# A nanobody against a Collinsella HPr domain-containing protein

Target sequence: MITISHVILSPQGLHARPIAQLCRCALDHASAIAVATRGNEADARDMVALMGLDARAGDELIITVEGPDEEPCAAAVRELCATAL

Starting nanobody, numbered sequentially: DVQLVESGGGLVQAGGSLRLSCAASGFTFSRSIMYWGRQAPGKGREWVSGISQSGSSKAYASSVKGRFTISRDNAKNTLYLQMNNLKPEDTALYYCVKFDLDDSGPPYDDDVEEYWGQGTQVTVSS

Backbone model:
């Protein structure tokens, strides 16, 4: 299990485009990706649940990646956080 | 061509209700995730509520949870937003949104595949 902590820098927060990118990443890997903030958690394969986190600039995302390909999956998540969040 | 036409906005007193509709055409509505966004005067666009393809999963911004209900009728290609207990801070241009994950060319920062309607004005007086 790999845990990533990221504070959202994008002024738009966790909006539709990074949500779609997270979902794509989750669908392309065997590992489970969970995204948590402010006491709520969503499976990254569920785009509507990710929208429901209502995460905004300044919120800390705790992202957990667990599975057989968790290292390349987590690397993809870190890149997405660095470029889109 | 994707077309999204919002309606049902208007002027309403605080505490009142409105029901917005979005008529969709030019794509397979039942296969698309849809959401409502809004833009208040002098502010950026804000996500309001989203709904899954079948309508089985729904999400709301914290500012509207418990007051707004999103729904869809896939037989009529229509998205809805029931807005109850309206507040002056809900005053905004409301638009329905379809987003598309397809990349149609080289990746650019401005190639996000979201399709937005023209919007319908909601004005809540105190």
């Amino acid at each position: 299990m790999i845990t990533i902590s990221h504070v959202i820098l994008s002024p738009q927060g966790l909006h539709a485009r990074p949500i779609a990118q997270l979902c794509r990443c989750a669908l392309d890997h065997a590992s489970a990706i969970a995204v948590a903030t402010r006491g709520n958690e969503a499976d990254a394969r569920d785009m509507v649940a990710l929208m429901g986190l209502d995460a905004r600039a300044g919120d800390e995302l705790i992202i957990t990646v667990e599975g057989p390909d968790e290292e390349p999956c987590a690397a993809a998540v870190r890149e997405l956080c660095a470029t889109a969040l | 061509d994707v077309q999204l036409v919002e309606s049902g906005g208007g002027l309403v007193q605080a505490g009142g209700s409105l029901r917005l509709s979005c008529a969709a055409s030019g794509f397979t509505f039942s296969r698309s995730i849809m959401y409502w966004g809004r833009q208040a005067p002098g502010k950026g666009r804000e996500w309001v509520s989203g709904i899954s393809q079948s309508g089985s999963s729904k999400a709301y911004a914290s500012s509207v949870k418990g007051r707004f209900t999103i729904s869809r009728d896939n037989a009529k290609n229509t998205l809805y937003l029931q807005m109850n207990n309206l507040k002056p801070e809900d005053t905004a241009l409301y638009y329905c949104v379809k987003f598309d994950l397809d990349d149609s060319g080289p990746p650019y920062d401005d190639d996000v595949e979201e399709y937005w309607g023209q919007g319908t004005q909601v004005t809540v007086s105190s």

Every structure and binding outcome here is a prediction from a modeled interface, not a measurement.

## Round 1

Does the binder's E114→Q variant bind the target less or more avidly than its parent, the best design so far?

Prediction: More avidly. This CDR3 position loosens against target A16, while binder Y108 gains packing and a hydrogen bond with target D28. Removing the charge may help indirectly. The variant becomes the parent.

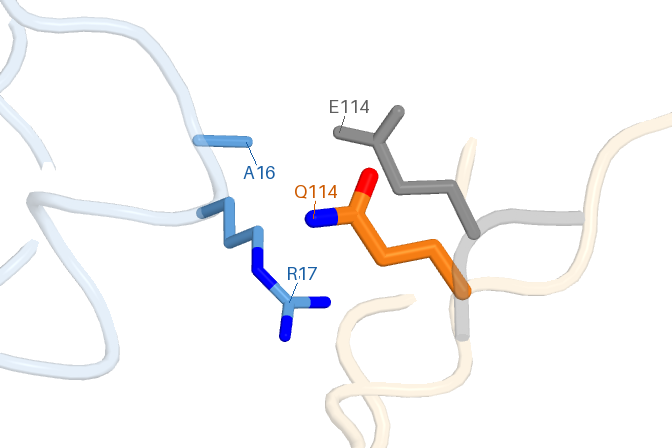
E114→Q near target A16 and R17, with the old side chain gray, the new one orange and target residues blue. Dashes in these pictures mark polar contacts in a single prediction; some don't hold up in repeat predictions, and the text doesn't count them.

## Round 2

Does binding survive P106→I + Y108→W intact?

Prediction: No, it weakens. In CDR3, P106 packs against target A20, C23, R24 and M47; isoleucine makes no lasting contact. Tryptophan lacks tyrosine's hydroxyl, loses the hydrogen bond to target D28 and only grazes R17. Both mutations are dropped.

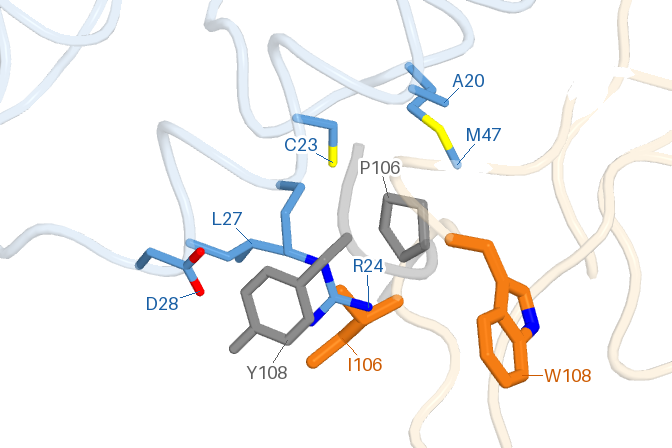
P106→I + Y108→W with target A20, C23, R24, L27, D28 and M47.

## Round 3

If built, would the E113→Y variant beat the parent at binding?

Prediction: Probably not; it would fall short. Tyrosine gives this idle CDR3 position packing against target A20 and R24, but the binder shifts, pulling its P106 off target A20 and C23 and its S57 off target V48. The losses seem to outweigh the gains, and the parent stays.

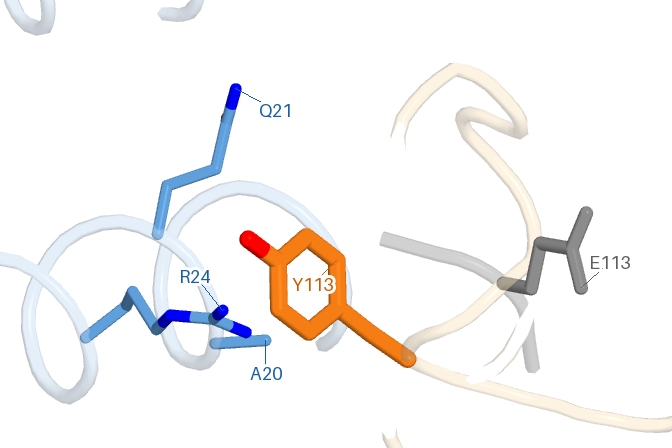
E113→Y with target A20, Q21 and R24, the old binder laid onto the new pose.

## Round 4

Would the S52→L + D111→G variant bind less well than the parent?

Prediction: Yes, less well. Leucine in CDR2 packs against target V48, which serine only brushes, and glycine gives up a faint CDR3 contact with target R17. The binder moves, and its W47, S57 and A59 each lose packing, so the pair is discarded.

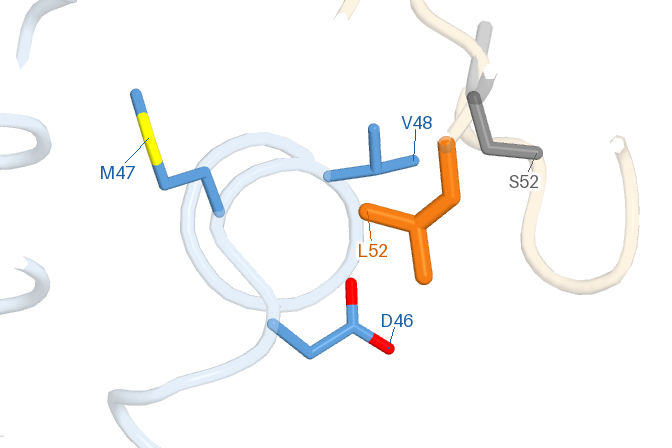
S52→L beside target D46, M47 and V48.

## Round 5

Does G50→Y + S52→V weaken the interaction with the target?

Prediction: Yes, greatly, and the parent stands. The small original CDR2 residues lie near target V48, with G50 also near target M51. Larger ones may not fit, but the variant has no reliable pose to confirm that.

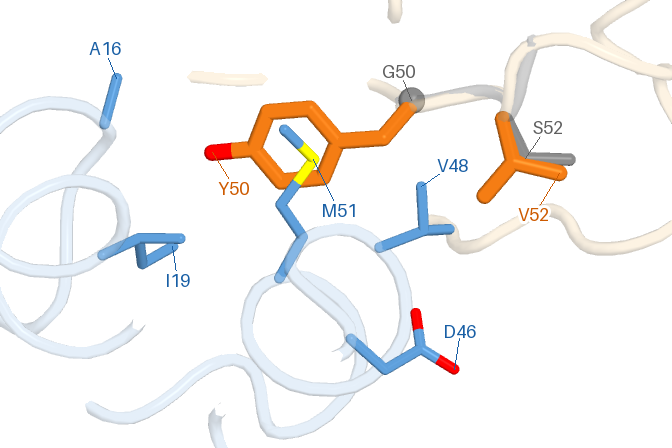
G50→Y + S52→V laid onto the parent's pose, with target A16, I19, D46, V48 and M51.

## Round 6

Does the I33→V + D103→P + E113→Y variant bind less or more avidly than the parent?

Prediction: More avidly. In a shifted pose, Y113 packs against target A16, R17, A20 and Q21 and hydrogen-bonds to Q21. Binder S57 gains a hydrogen bond to target D46, while binder S62 loses its bonds to target D54. V33 in CDR1 keeps target M47 but leaves V48, and position 103 still makes no lasting contact.

Since E113→Y alone fares worse, one or both companions probably help the ring settle differently. All three carry forward.

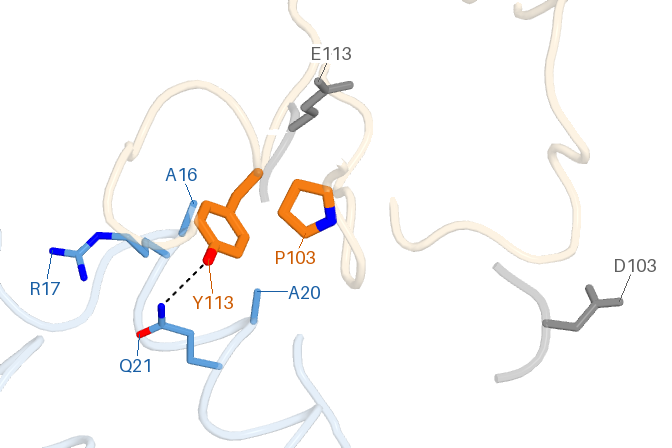
E113→Y and D103→P with target A16, R17, A20 and Q21.

## Round 7

Does binding survive Y35→F + L101→F intact?

Prediction: No, it weakens sharply. F35 in CDR1 still packs against target M51, but in CDR3 the bulkier F101 trades target A20 for L27. The pose shifts, and binder D102 loses its salt bridge to target R24. Either mutation could be responsible, and neither is kept.

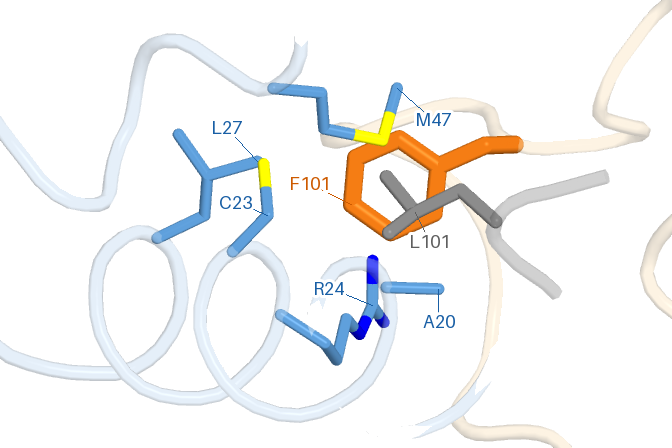
L101→F with target A20, C23, R24, L27 and M47.

## Round 8

If built, would the Y35→F + S52→R variant beat the parent at binding?

Prediction: Probably not; it would fall short. F35 retains target M51, and arginine packs more closely than serine against target V48. However, binder W47 and S57 lose their hydrogen bonds to target D54 and D46, which new contacts elsewhere apparently cannot offset. The parent stays.

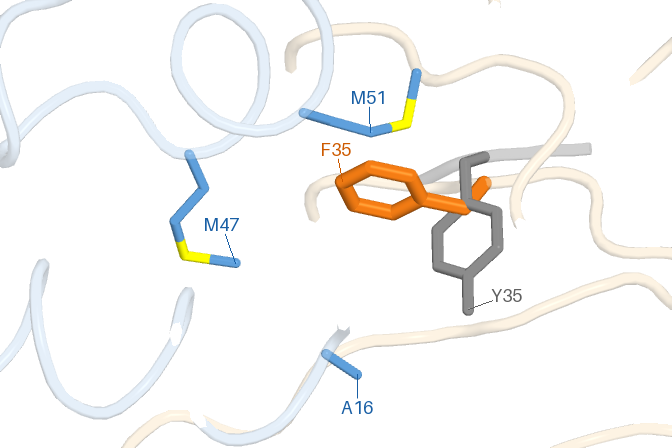
Y35→F with target A16, M47 and M51.

## Round 9

Would the S57→D variant bind less well than the parent?

Prediction: Yes, far less well. This CDR2 serine hydrogen-bonds to target D46 and packs against V48. Aspartate loses the bond and most of the packing, probably because it brings one negative charge up to another. Serine stays.

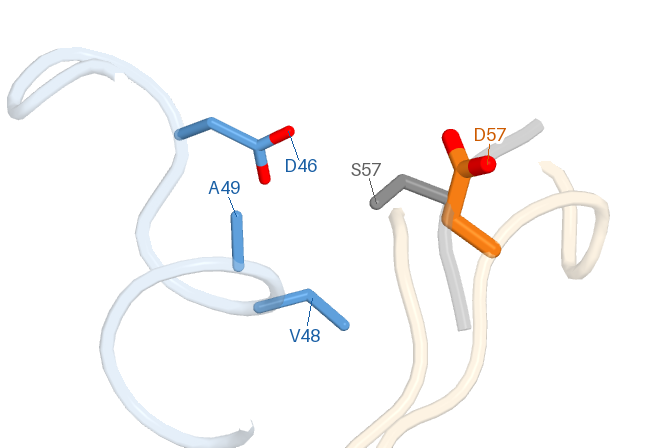
S57→D beside target D46, V48 and A49.

## Round 10

Does Y35→T + F99→I + D109→N weaken the interaction?

Prediction: Yes, greatly. T35 still meets target M51, but CDR3's I99 swaps target I19 and M51 for A20, and N109 loses a light touch on target R17. Binder S57 and D102 also lose their bonds to target D46 and R24. The causes cannot be separated, and all three mutations are dropped.

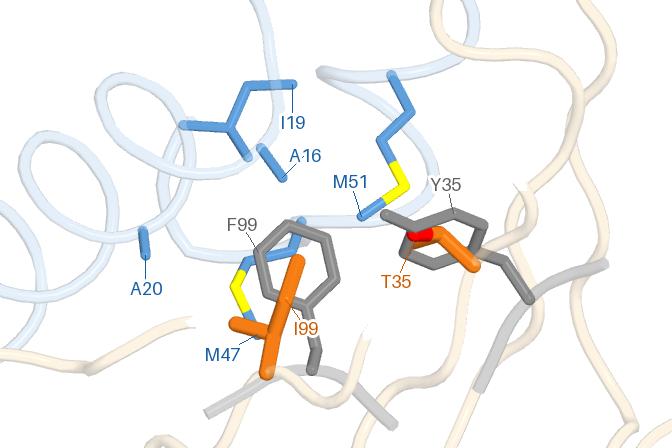
F99→I and Y35→T with target A16, I19, A20, M47 and M51.

## Round 11

Does the Y35→I + Y108→E + D109→Y variant bind less or more avidly than the parent?

Prediction: Less avidly. I35 keeps target M51, and the backbone hydrogen bond to target R17 passes from binder position 108 to 109. The cost may lie elsewhere, as binder W47 and S57 lose their bonds to target D54 and D46. The parent is unchanged.

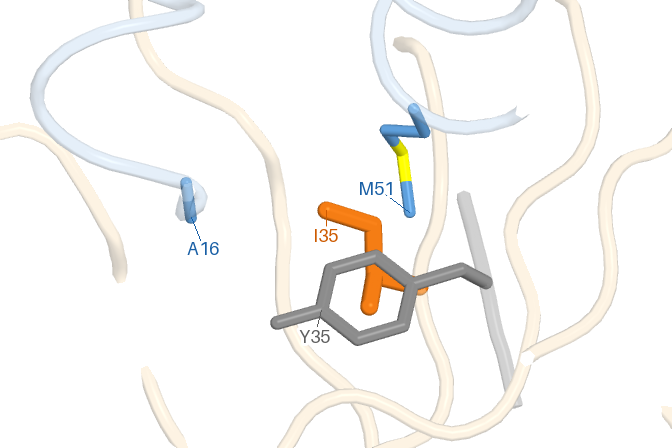
Y35→I with target A16 and M51.

## Round 12

Does binding survive Y113→K intact?

Prediction: No, it weakens sharply. Lysine keeps none of tyrosine's contacts with target A16, R17, A20 and Q21. A flexible, positive chain is probably a poor substitute for a broad ring, especially beside an arginine. Tyrosine stays.

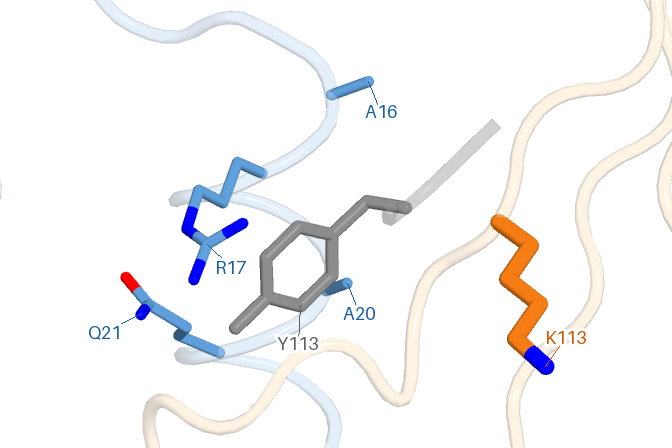
Y113→K with target A16, R17, A20 and Q21.

## Round 13

If built, would the F99→L + D102→Y variant beat the parent at binding?

Prediction: Most likely, yes. L99 keeps only target M47, giving up A16, I19 and M51, while Y102 replaces the salt bridge to target R24 with packing. An aromatic ring can lie favorably along arginine, but the contacts do not fully explain the gain. Both mutations carry forward.

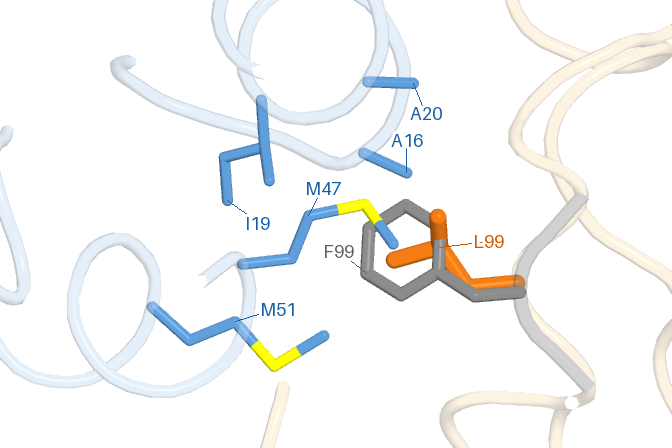
F99→L with target A16, I19, A20, M47 and M51.

## Round 14

Would the G50→D + Y102→L + Y108→D variant bind less well than the parent?

Prediction: Yes, far less well, so the parent stays. No dependable pose emerges. The mutations remove tyrosines near target R24 and R17 and place a charge by hydrophobic target V48 and M51. As in round 5, position 50 may lack room for a side chain, though it never changes alone.

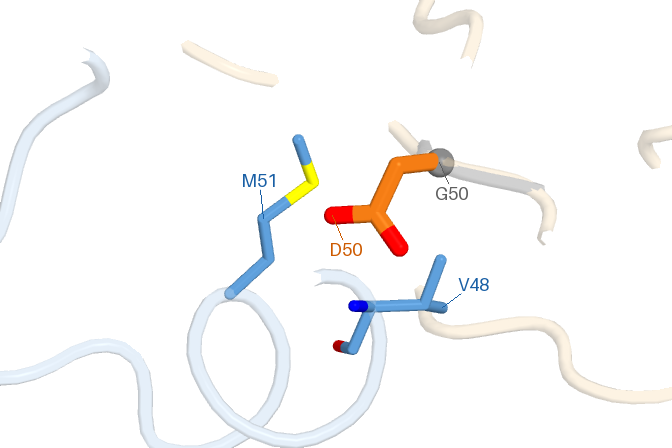
G50→D laid onto the parent's pose, with target V48 and M51.

## Round 15

Does Y108→E + D109→G weaken the interaction?

Prediction: Yes, it weakens it. Both original residues only skim target R17; glycine still does, while glutamate forms no salt bridge. Neighboring binder P107 and D110 lose hydrogen bonds to target Q21 and Q12, suggesting a disturbed loop. The pair is discarded.

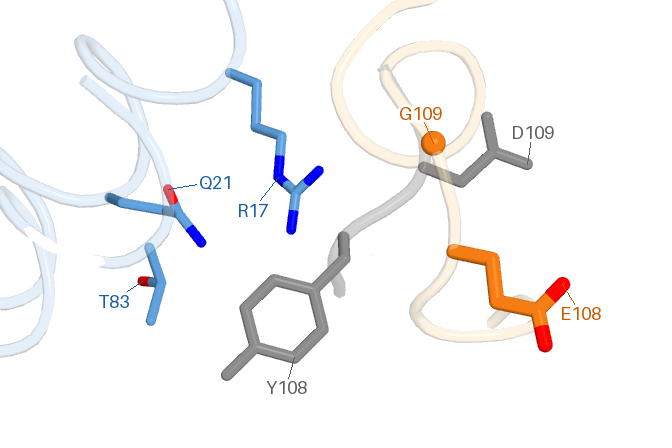
Y108→E + D109→G with target R17, Q21 and T83.

## Round 16

Does the S32→Y + K58→I variant bind less or more avidly than the parent?

Prediction: More avidly. Position 32 in CDR1 has no lasting target contact either way, and position 58 in CDR2 still just brushes target V48. The contacts leave the gain unexplained. This variant becomes the parent.

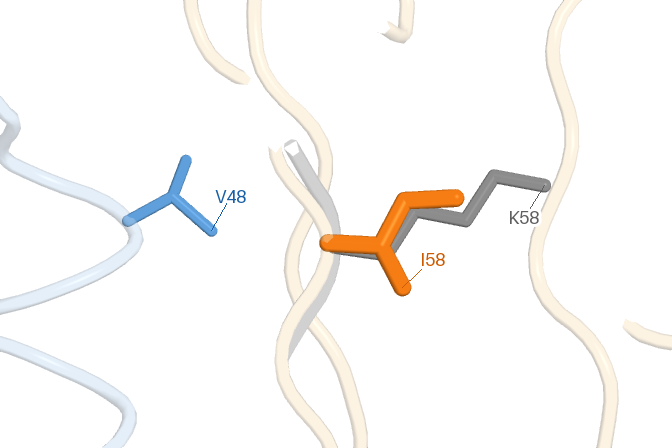
K58→I beside target V48.

## Round 17

Does binding survive V33→M + Y102→D intact?

Prediction: No, it weakens sharply. Methionine packs against target M47 and V48, as valine does in this parent. Aspartate loses tyrosine's packing on target R24 without restoring the earlier salt bridge, and binder W47 lets go of target D54. Neither mutation is kept.

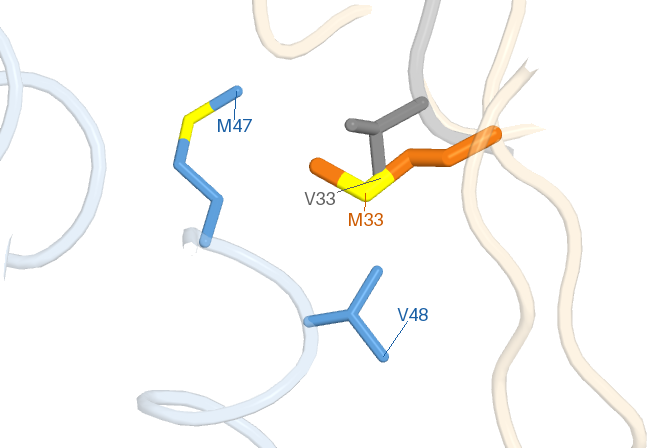
V33→M with target M47 and V48.

## Round 18

If built, would the L101→V + Y113→R variant beat the parent at binding?

Prediction: Probably not; it would fall far short. The shorter V101 loses target A20 but gains a backbone hydrogen bond to R24. Arginine, like lysine, abandons all of Y113's contacts, which is the likelier cause. The parent stands.

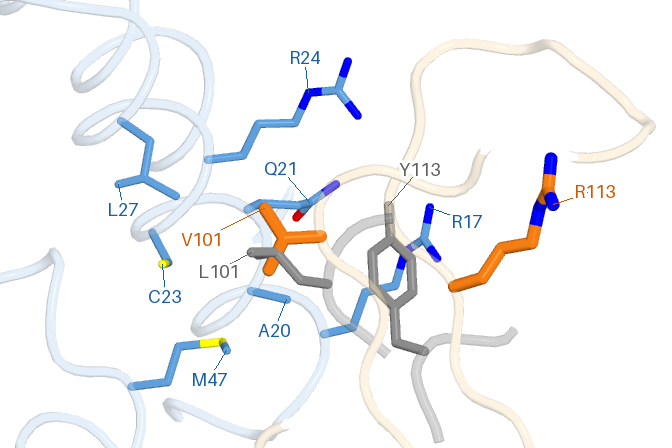
L101→V + Y113→R with target R17, A20, Q21, C23, R24, L27 and M47.

## Round 19

Would the S52→N + D100→Y + Y113→H variant bind less well than the parent?

Prediction: Yes, far less well. N52 and CDR3's Y100 only graze target V48 and A20, like the residues they replace. Histidine's smaller ring holds none of Y113's contacts, and binder L101 slips off target A20 and R24. All three are dropped.

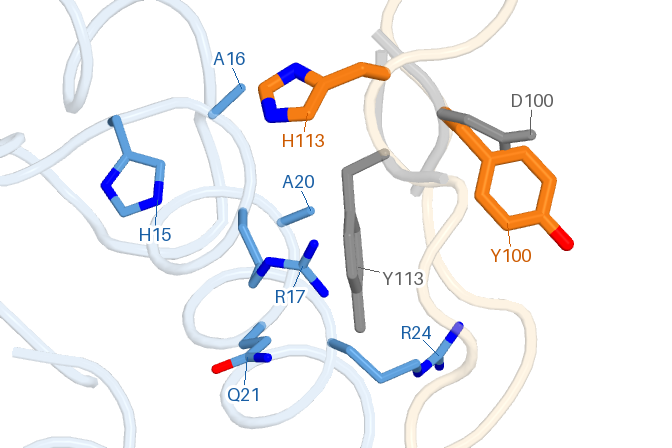
Y113→H and D100→Y with target H15, A16, R17, A20, Q21 and R24.

## What this target wants from a binder

The best design comes from round 16 and is predicted to bind far better than the start, with a confidently modeled interface. It carries S32→Y + I33→V + K58→I + F99→L + D102→Y + D103→P + E113→Y + E114→Q.

Final sequence: DVQLVESGGGLVQAGGSLRLSCAASGFTFSRYVMYWGRQAPGKGREWVSGISQSGSSIAYASSVKGRFTISRDNAKNTLYLQMNNLKPEDTALYYCVKLDLYPSGPPYDDDVYQYWGQGTQVTVSS

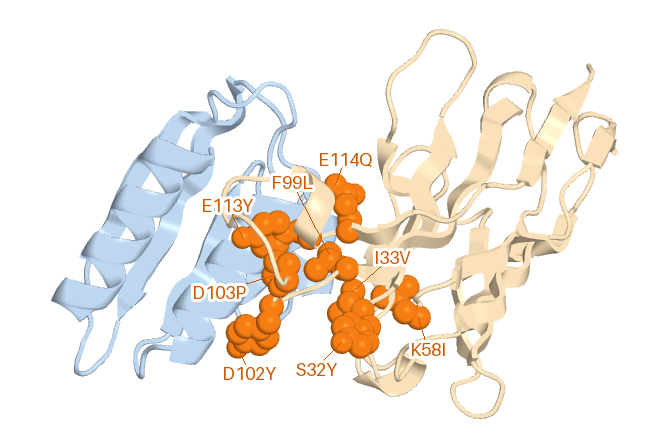
The final complex, with the target pale blue, the binder pale orange and side chains that differ from the start as orange spheres.

Along the target helix from A16 to R24, the predictions favor aromatic and aliphatic packing from CDR3. Binder Y113 covers target A16, R17, A20 and Q21, although its benefit depends on accompanying mutations. Binder L101 spans target A20, C23, R24 and M47, and binder Y102 lies against R24. Polar contacts complete this side: the backbones of binder P107 and Y108 bond to target Q21 and R17, and binder D110 engages target Q12, H15 and R17.

Over target M47, V48 and M51, the predictions favor hydrophobic contact from binder V33, Y35, W47, A59 and L99. Binder S57 and W47 add hydrogen bonds to target D46 and D54 at the edges.

The clearest things to avoid are aspartate at binder position 57 and lysine at 113, each a large predicted loss on its own. Variants with arginine or histidine at 113, larger residues at 50 or 52, or replacements for Y35 or Y108 also fare worse, but always alongside other mutations, so those cautions are less certain.